Mutations in a minibinder against a Pristionchus NTR domain-containing protein

The target was an NTR domain-containing protein from Pristionchus.

Target sequence: MKIVVKPPKETFCDADWVSHIRLLTKEVGELVPGSPQGIENIRYEVEHVEVFKKPTDVDALSTEIFGSSLGDLRLEEGKEYLLCGRVKDGKLSCAACGQVKPEEVYLLVAEWNEIPASFIEEMKNFE

Starting binder sequence: VSIKELKDFFKEQGYLDMKDLVEDFVKDFKDFYGIDDDQFIANSFLIYLYFNYPKYYELVEENLN

The predicted pose of the binder on its target:
């Protein structure tokens, strides 16, 4: 059995936002209320180096992005990534599953310096 | 693999704590992310299992398609 990996184009189309980000701060926050496993909120402060997709009703993406210990991307401060996710309750979210990346990047998220330029050019045409 | 298959596997193997983990993960994941897509949740659980419970990940890999 394998984790089911969707084509990058399908992942891009399903995402509400896609961005080249630089991670400034990673804060592991309070336990999620009502969680039997005591899951942790993760708040990411980012710089959006280049936005590839955003909701049509905003001028700019928030610099705050929210994840959790259930979908921990294992991002490192100071590194740059191609990151994507959805909007939930007006906030940007991101999870380990559903990241736009070349298929050879195995499980999580593509660090920016690992992405071939040809993939980026192809991605700009996914919509 | 589906959420049902994961739960059934752990139940049949007698790993009831892991079956409970699947159930708790699904509830908490849906509440946090607002995602109802079972395959997305199952993939997310498998990634979580790979990093946090690698022996159980290996058992799932060897025994489920």
């Amino acid at each position: 059995m394998k984790i089911v990996v969707k084509p990058p184009k399908e992942t891009f189309c399903d995402a509400d936002w896609v961005s080249h980000i630089r991670l400034l701060t990673k804060e592991v926050g309070e336990l999620v209320p009502g969680s039997p496993q005591g899951i942790e909120n993760i708040r990411y402060e980012v710089e959006h180096v280049e936005v590839f997709k955003k909701p049509t009703d905003v001028d700019a993406l928030s610099t705050e992005i929210f994840g959790s210990s259930l979908g921990d991307l294992r991002l490192e401060e100071g590194k740059e990534y191609l990151l994507c996710g959805r909007v939930k309750d007006g906030k940007l979210s991101c999870a380990a599953c559903g990241q736009v990346k070349p298929e050879e990047v195995y499980l999580l998220v593509a660090e920016w310096n690992e992405i071939p330029a040809s993939f980026i050019e192809e991605m700009k045409n996914f919509e | 693999v589906s959420i049902k298959e994961l739960k059934d596997f752990f139940k049949e193997q007698g790993y009831l704590d892991m079956k409970d983990l699947v159930e708790d993960f699904v509830k908490d994941f849906k509440d946090f992310y607002g995602i109802d897509d079972d395959q997305f949740i199952a993939n997310s659980f498998l990634i979580y299992l790979y990093f946090n419970y690698p022996k159980y990940y290996e058992l799932v890999e060897e025994n489920l398609n």

All structures and effects on binding were computed from a model's assessment of the interface, not measured.

The first variant applied Tyr48→Val + Val60→Gly to the starting design, the initial parent. Tyr48 in helix 3 had rested on target Leu70, and Val60 in helix 4 on target Met1. Our model suggested that the pair greatly hindered recognition of the target. No reliable pose emerged, but both mutations removed nonpolar surface, and glycine may have destabilized its helix.

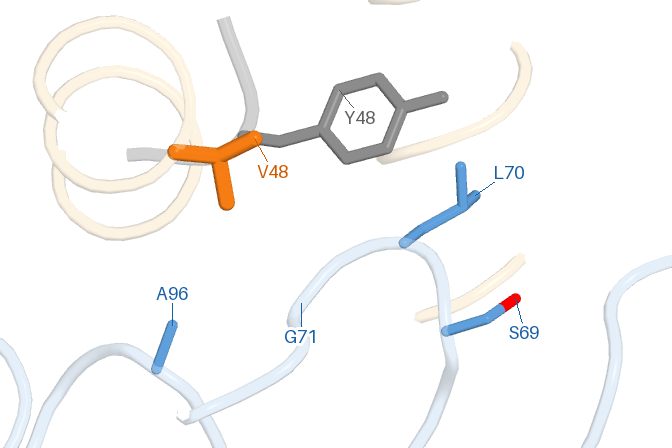
Tyr48→Val near target Leu70 and Ala96, with the old side chain gray, the new one orange and target residues blue. Only one of the repeated predictions is pictured each time, with dashes for its possible hydrogen bonds; some don't hold up in repeat predictions, and the text doesn't count them.

Asp17→Glu + Asp28→Gln altered helix 2, where Asp17 had no steady partner and Asp28 hydrogen-bonded to target Ser35 and touched target Ile39. The effect on binding was a probable large impairment. The binder could not be placed with confidence, leaving the cause unclear.

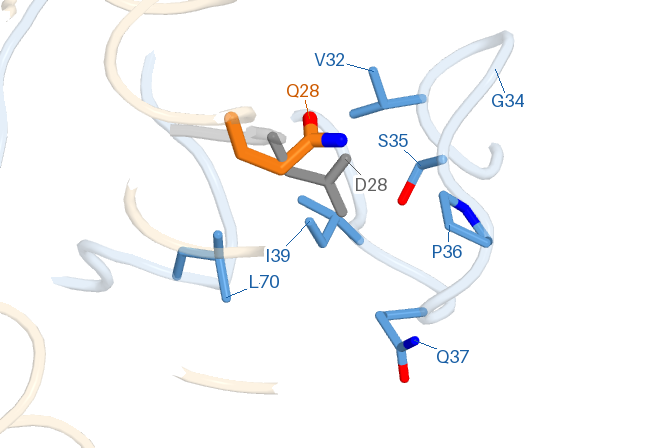
Asp28→Gln near target Ser35, Gln37 and Ile39.

Leu21→Met + Asp28→Gln combined the same glutamine with a change at Leu21, which had lain against target Gln37. With these mutations, predicted affinity fell sharply. The pose was again uncertain. The shared glutamine was a suspect, although neither variant isolated it.

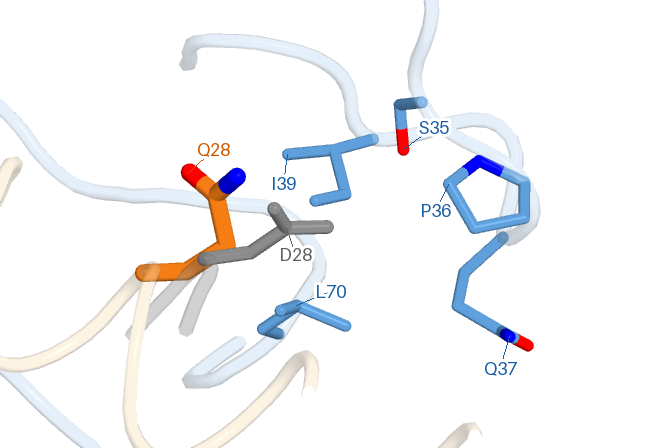
Asp28→Gln beside target Ser35, Pro36 and Ile39.

Asp17→Glu + Ile41→Leu changed residues in helices 2 and 3 that lacked steady target contacts. This form was predicted to grip the target more tightly and became the parent. Neither new side chain engaged the target, so the benefit was probably indirect. Binder Tyr33 gained contact with target Cys94 and binder Glu61 bonded to the backbone of target Met1, while binder Asp28 and Asn43 let go of target Ser35 and Cys97, respectively.

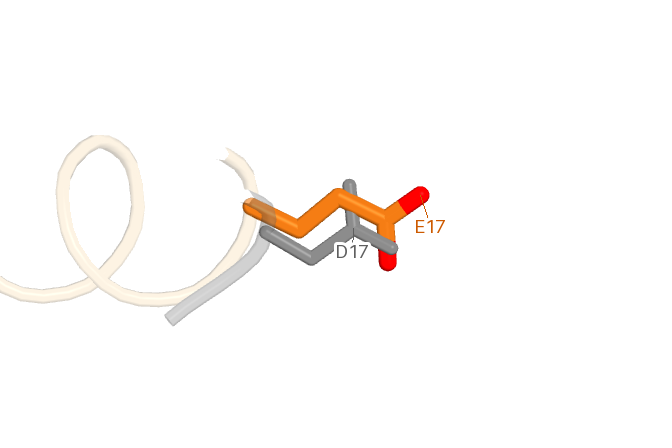
Asp17→Glu, with no target residue close enough to draw.

Next came Phe40→Tyr + Glu61→Asp. Phe40 in helix 3 had covered target Cys97 and Gly98, while Glu61 both bonded to and leaned on target Met1. The computed outcome was a decline in binding. Tyr40 added a hydrogen bond to the backbone of target Cys97, and the shorter Asp61 kept its bonds but lost its packing. That loss, or the cost of burying a hydroxyl, may have outweighed the new bond.

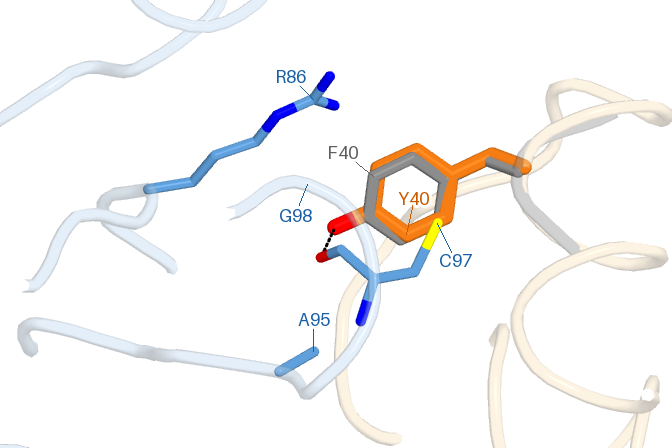
Phe40→Tyr near target Cys97 and Gly98.

Asp28→Phe + Gln39→Glu replaced residues that had touched target Ile39 and Val4, respectively. The prediction marked the pair as strongly affinity-reducing. Phe28 reached target Val32, Ile39 and Leu70, but Glu39 only grazed target Val4, and binder Tyr33 and Asn43 lost packing against target Ser68 and Ile3. The ring may have displaced its neighbors, or the new charge may have suited the nonpolar valine poorly.

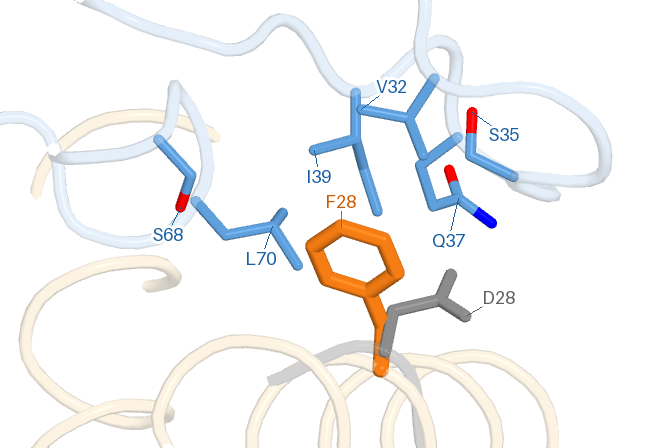
Asp28→Phe near target Val32, Ile39 and Leu70.

Asp28→Gln + Asp31→Lys removed two acids from helix 2. Asp28 had touched target Ile39, and the backbone of Asp31 had bonded to target Lys88. Our model suggested that the pair enhanced recognition, and it was carried forward. Both contacts persisted unchanged, so they did not explain the gain, though less charge repulsion along this acidic helix might. Given its earlier setbacks, the effect of Gln28 seemed to depend on the surrounding sequence.

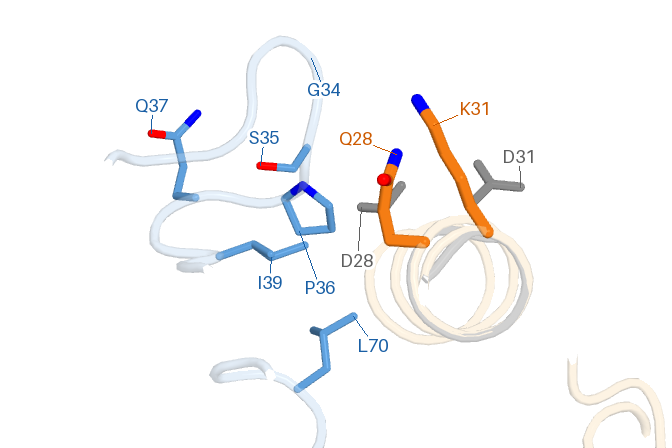
Asp28→Gln + Asp31→Lys, with target Ser35, Gln37 and Ile39.

In Gln28→Glu + Tyr33→Phe, the glutamine had touched target Ile39. The tyrosine, also in helix 2, had hydrogen-bonded to target Ser68 and Cys94 and lain along target Ser93 to Ala95. The call was a probable severe impairment. Glu28 kept its contact and Phe33 filled the same site, but without the hydrogen bonds. The missing hydroxyl was the likeliest cause, although the restored negative charge could have contributed.

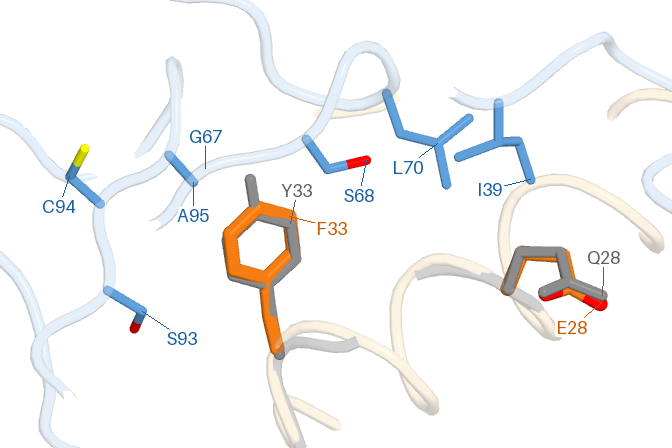
Gln28→Glu + Tyr33→Phe, with target Ile39, Ser68 and Cys94.

Gln28→Asn + Tyr33→Leu put smaller residues at the same two contact sites. Modelled affinity dropped steeply. Asn28 still met target Ile39, but Leu33 only brushed the target, and binder Phe32 lost its backbone bond to target Lys88. Leucine presumably supplied neither the reach nor the polar tip of tyrosine.

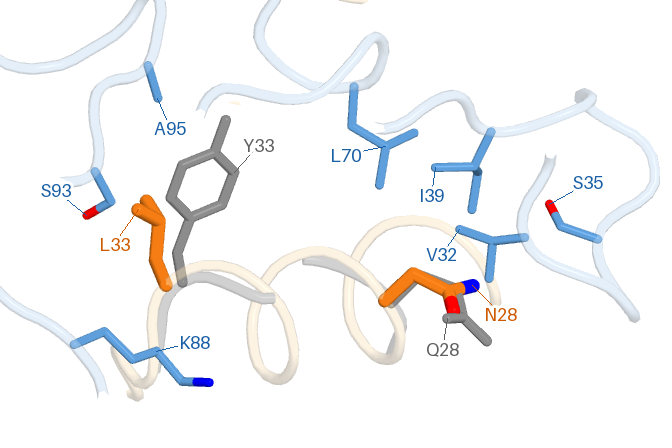
Gln28→Asn + Tyr33→Leu, with target Ile39, Lys88, Ser93 and Ala95.

Phe29→Ala + Phe40→Trp shrank a residue resting on target Leu70 and enlarged the one over target Cys97 and Gly98. This form was expected to hold the target far less tightly. Ala29 scarcely reached the leucine, and Trp40 shifted to target Ala95 and Cys97. Either a cavity at position 29 or crowding at position 40 could have been responsible.

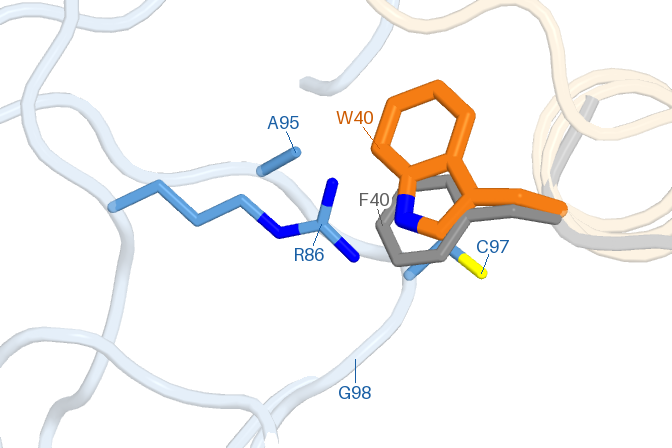
Phe40→Trp near target Ala95 and Cys97.

Asp24→Leu + Phe40→Met changed an aspartate that had grazed target Pro36, along with the ring over target Cys97 and Gly98. The predicted result was a large decline. Leu24 settled against the proline, but Met40 made only glancing contacts, and binder Ile35 lost target Arg86. A flexible chain probably covered this patch less well than a flat ring.

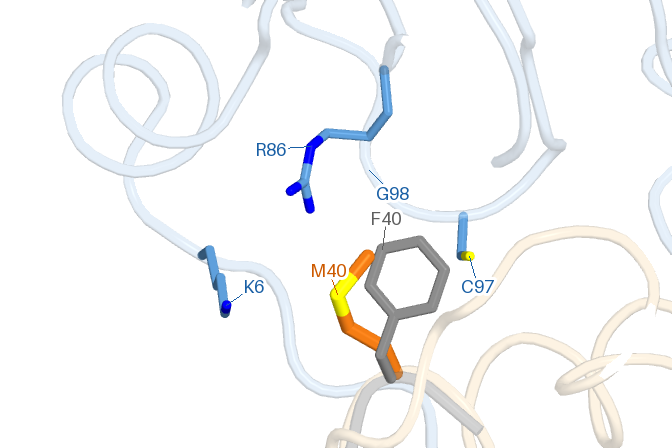
Phe40→Met near target Lys6, Cys97 and Gly98.

Phe25→Tyr + Leu46→Phe enlarged residues that had sat on target Leu70 and Ile3, respectively. The computed verdict was strongly affinity-reducing. Tyr25 added a bond to the backbone of target Gly71 and Phe46 extended to target Met1, but binder Tyr48 lost target Leu70. The extra bulk may have disturbed an already close fit.

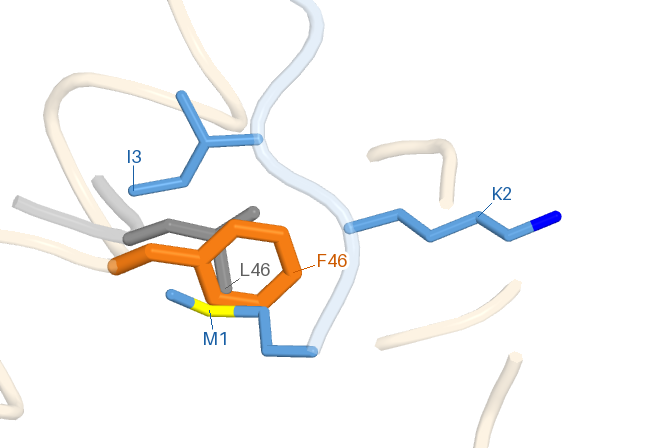
Leu46→Phe near target Met1 and Ile3.

Tyr57→His + Val60→Ile altered helix 4, where Tyr57 had skimmed target Met1 and Ile3 and Val60 no longer had a steady partner. Our model suggested that the pair hindered recognition. Neither new residue held a contact. Despite gains elsewhere, binder Tyr50 and Phe51 lost target Leu107 and binder Asn43 lost packing against target Val4, suggesting a less favorable seating.

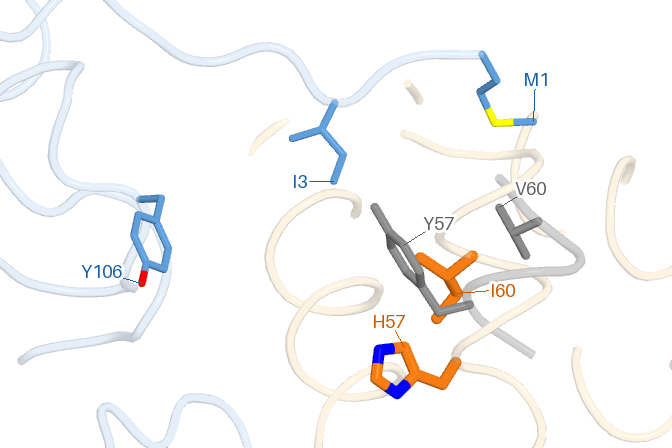
Tyr57→His + Val60→Ile, with target Met1, Ile3 and Tyr106.

Tyr50→Asn + Leu64→Met replaced a helix 3 ring touching target Leu107 and a tail residue with no steady contact. A probable impairment followed. Met64 picked up target Lys2, but Asn50 was disengaged and binder Phe51 also lost target Leu107. Uncovering that leucine likely cost more than the tail gained.

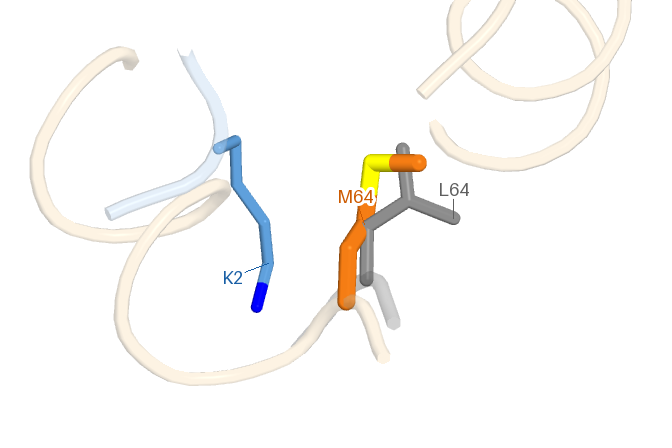
Leu64→Met beside target Lys2.

Phe29→Leu + Phe51→Met removed one ring from target Leu70 and another from target Arg74, Leu107 and Leu108. So modified, the binder fell far below the parent in predicted affinity. There was no dependable pose to inspect, but hydrophobicity alone seemed insufficient at one or both positions.

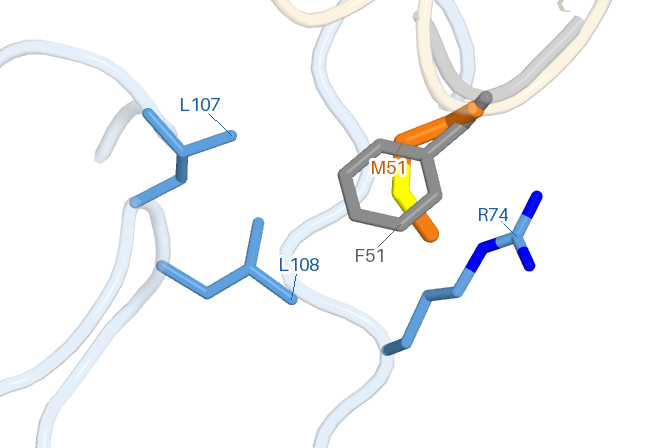
Phe51→Met near target Arg74, Leu107 and Leu108.

Phe25→Leu + Phe40→Tyr changed the rings against target Leu70 and against target Cys97 and Gly98. This form was predicted to grip much more weakly. Its placement was uncertain, so contacts offered no explanation, though the result echoed earlier losses when either phenylalanine was replaced.

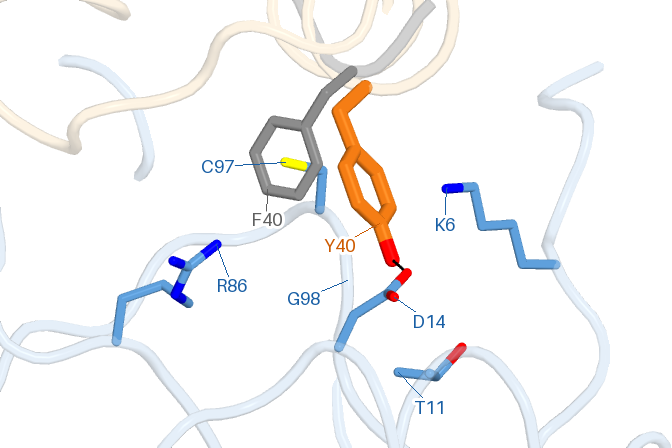
Phe40→Tyr with target Arg86, Cys97 and Gly98.

Leu21→Met + Glu58→Lys changed residues in helices 2 and 4 that had no steady target contact in the parent. The computed outcome was an improvement, and both were kept. Met21 reached target Gln37 and binder Phe32 gained target Asn41, while Lys58 stayed unengaged. Methionine's reach or the charge reversal may have helped, but Met21 had also appeared in a much poorer variant, so context probably mattered.

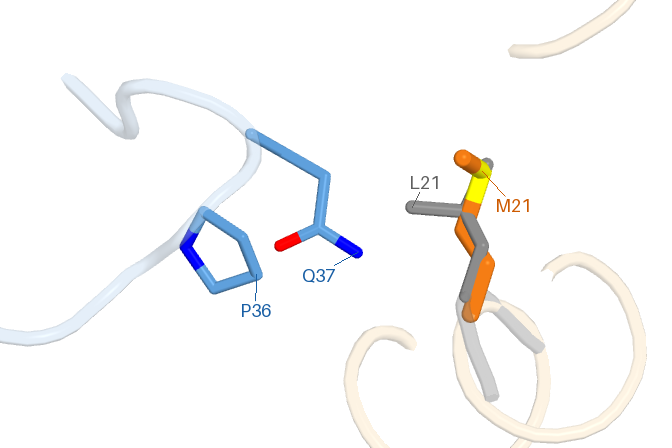
Leu21→Met near target Pro36 and Gln37.

That variant was the best overall, with a confidently modelled interface and predicted binding far better than at the start. It carried Asp17→Glu + Leu21→Met + Asp28→Gln + Asp31→Lys + Ile41→Leu + Glu58→Lys.

Final binder sequence: VSIKELKDFFKEQGYLEMKDMVEDFVKQFKKFYGIDDDQFLANSFLIYLYFNYPKYYKLVEENLN

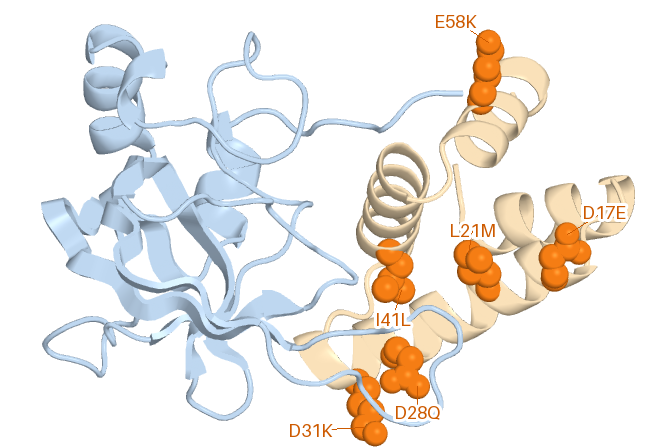
The final complex, with the target pale blue, the binder pale orange and side chains that differ from the start as orange spheres.

The predictions favored preserving a largely aromatic face on binder helices 2 and 3. Binder Phe25, Phe29 and Tyr48 gathered around target Leu70, binder Phe40 covered target Cys97 and Gly98, and binder Tyr50 and Phe51 met target Leu107. Position 33 appeared to need tyrosine, whose hydroxyl could bond to the backbone of target Ser68 and Cys94. Binder Phe32 lay along target Phe66 to Ser68, binder Leu46 and Ile47 gave aliphatic cover to target Ile3, and binder Asn43 bonded to the backbone of target Val4.

Predicted gains came at or beyond the edge of this face, from conservative swaps and fewer acidic residues. Because mutations came in pairs, preferences at single positions remained inferences. The predictions disfavored shrinking or enlarging the interface rings, removing the hydroxyl of binder Tyr33, and adding new contacts at the expense of existing packing.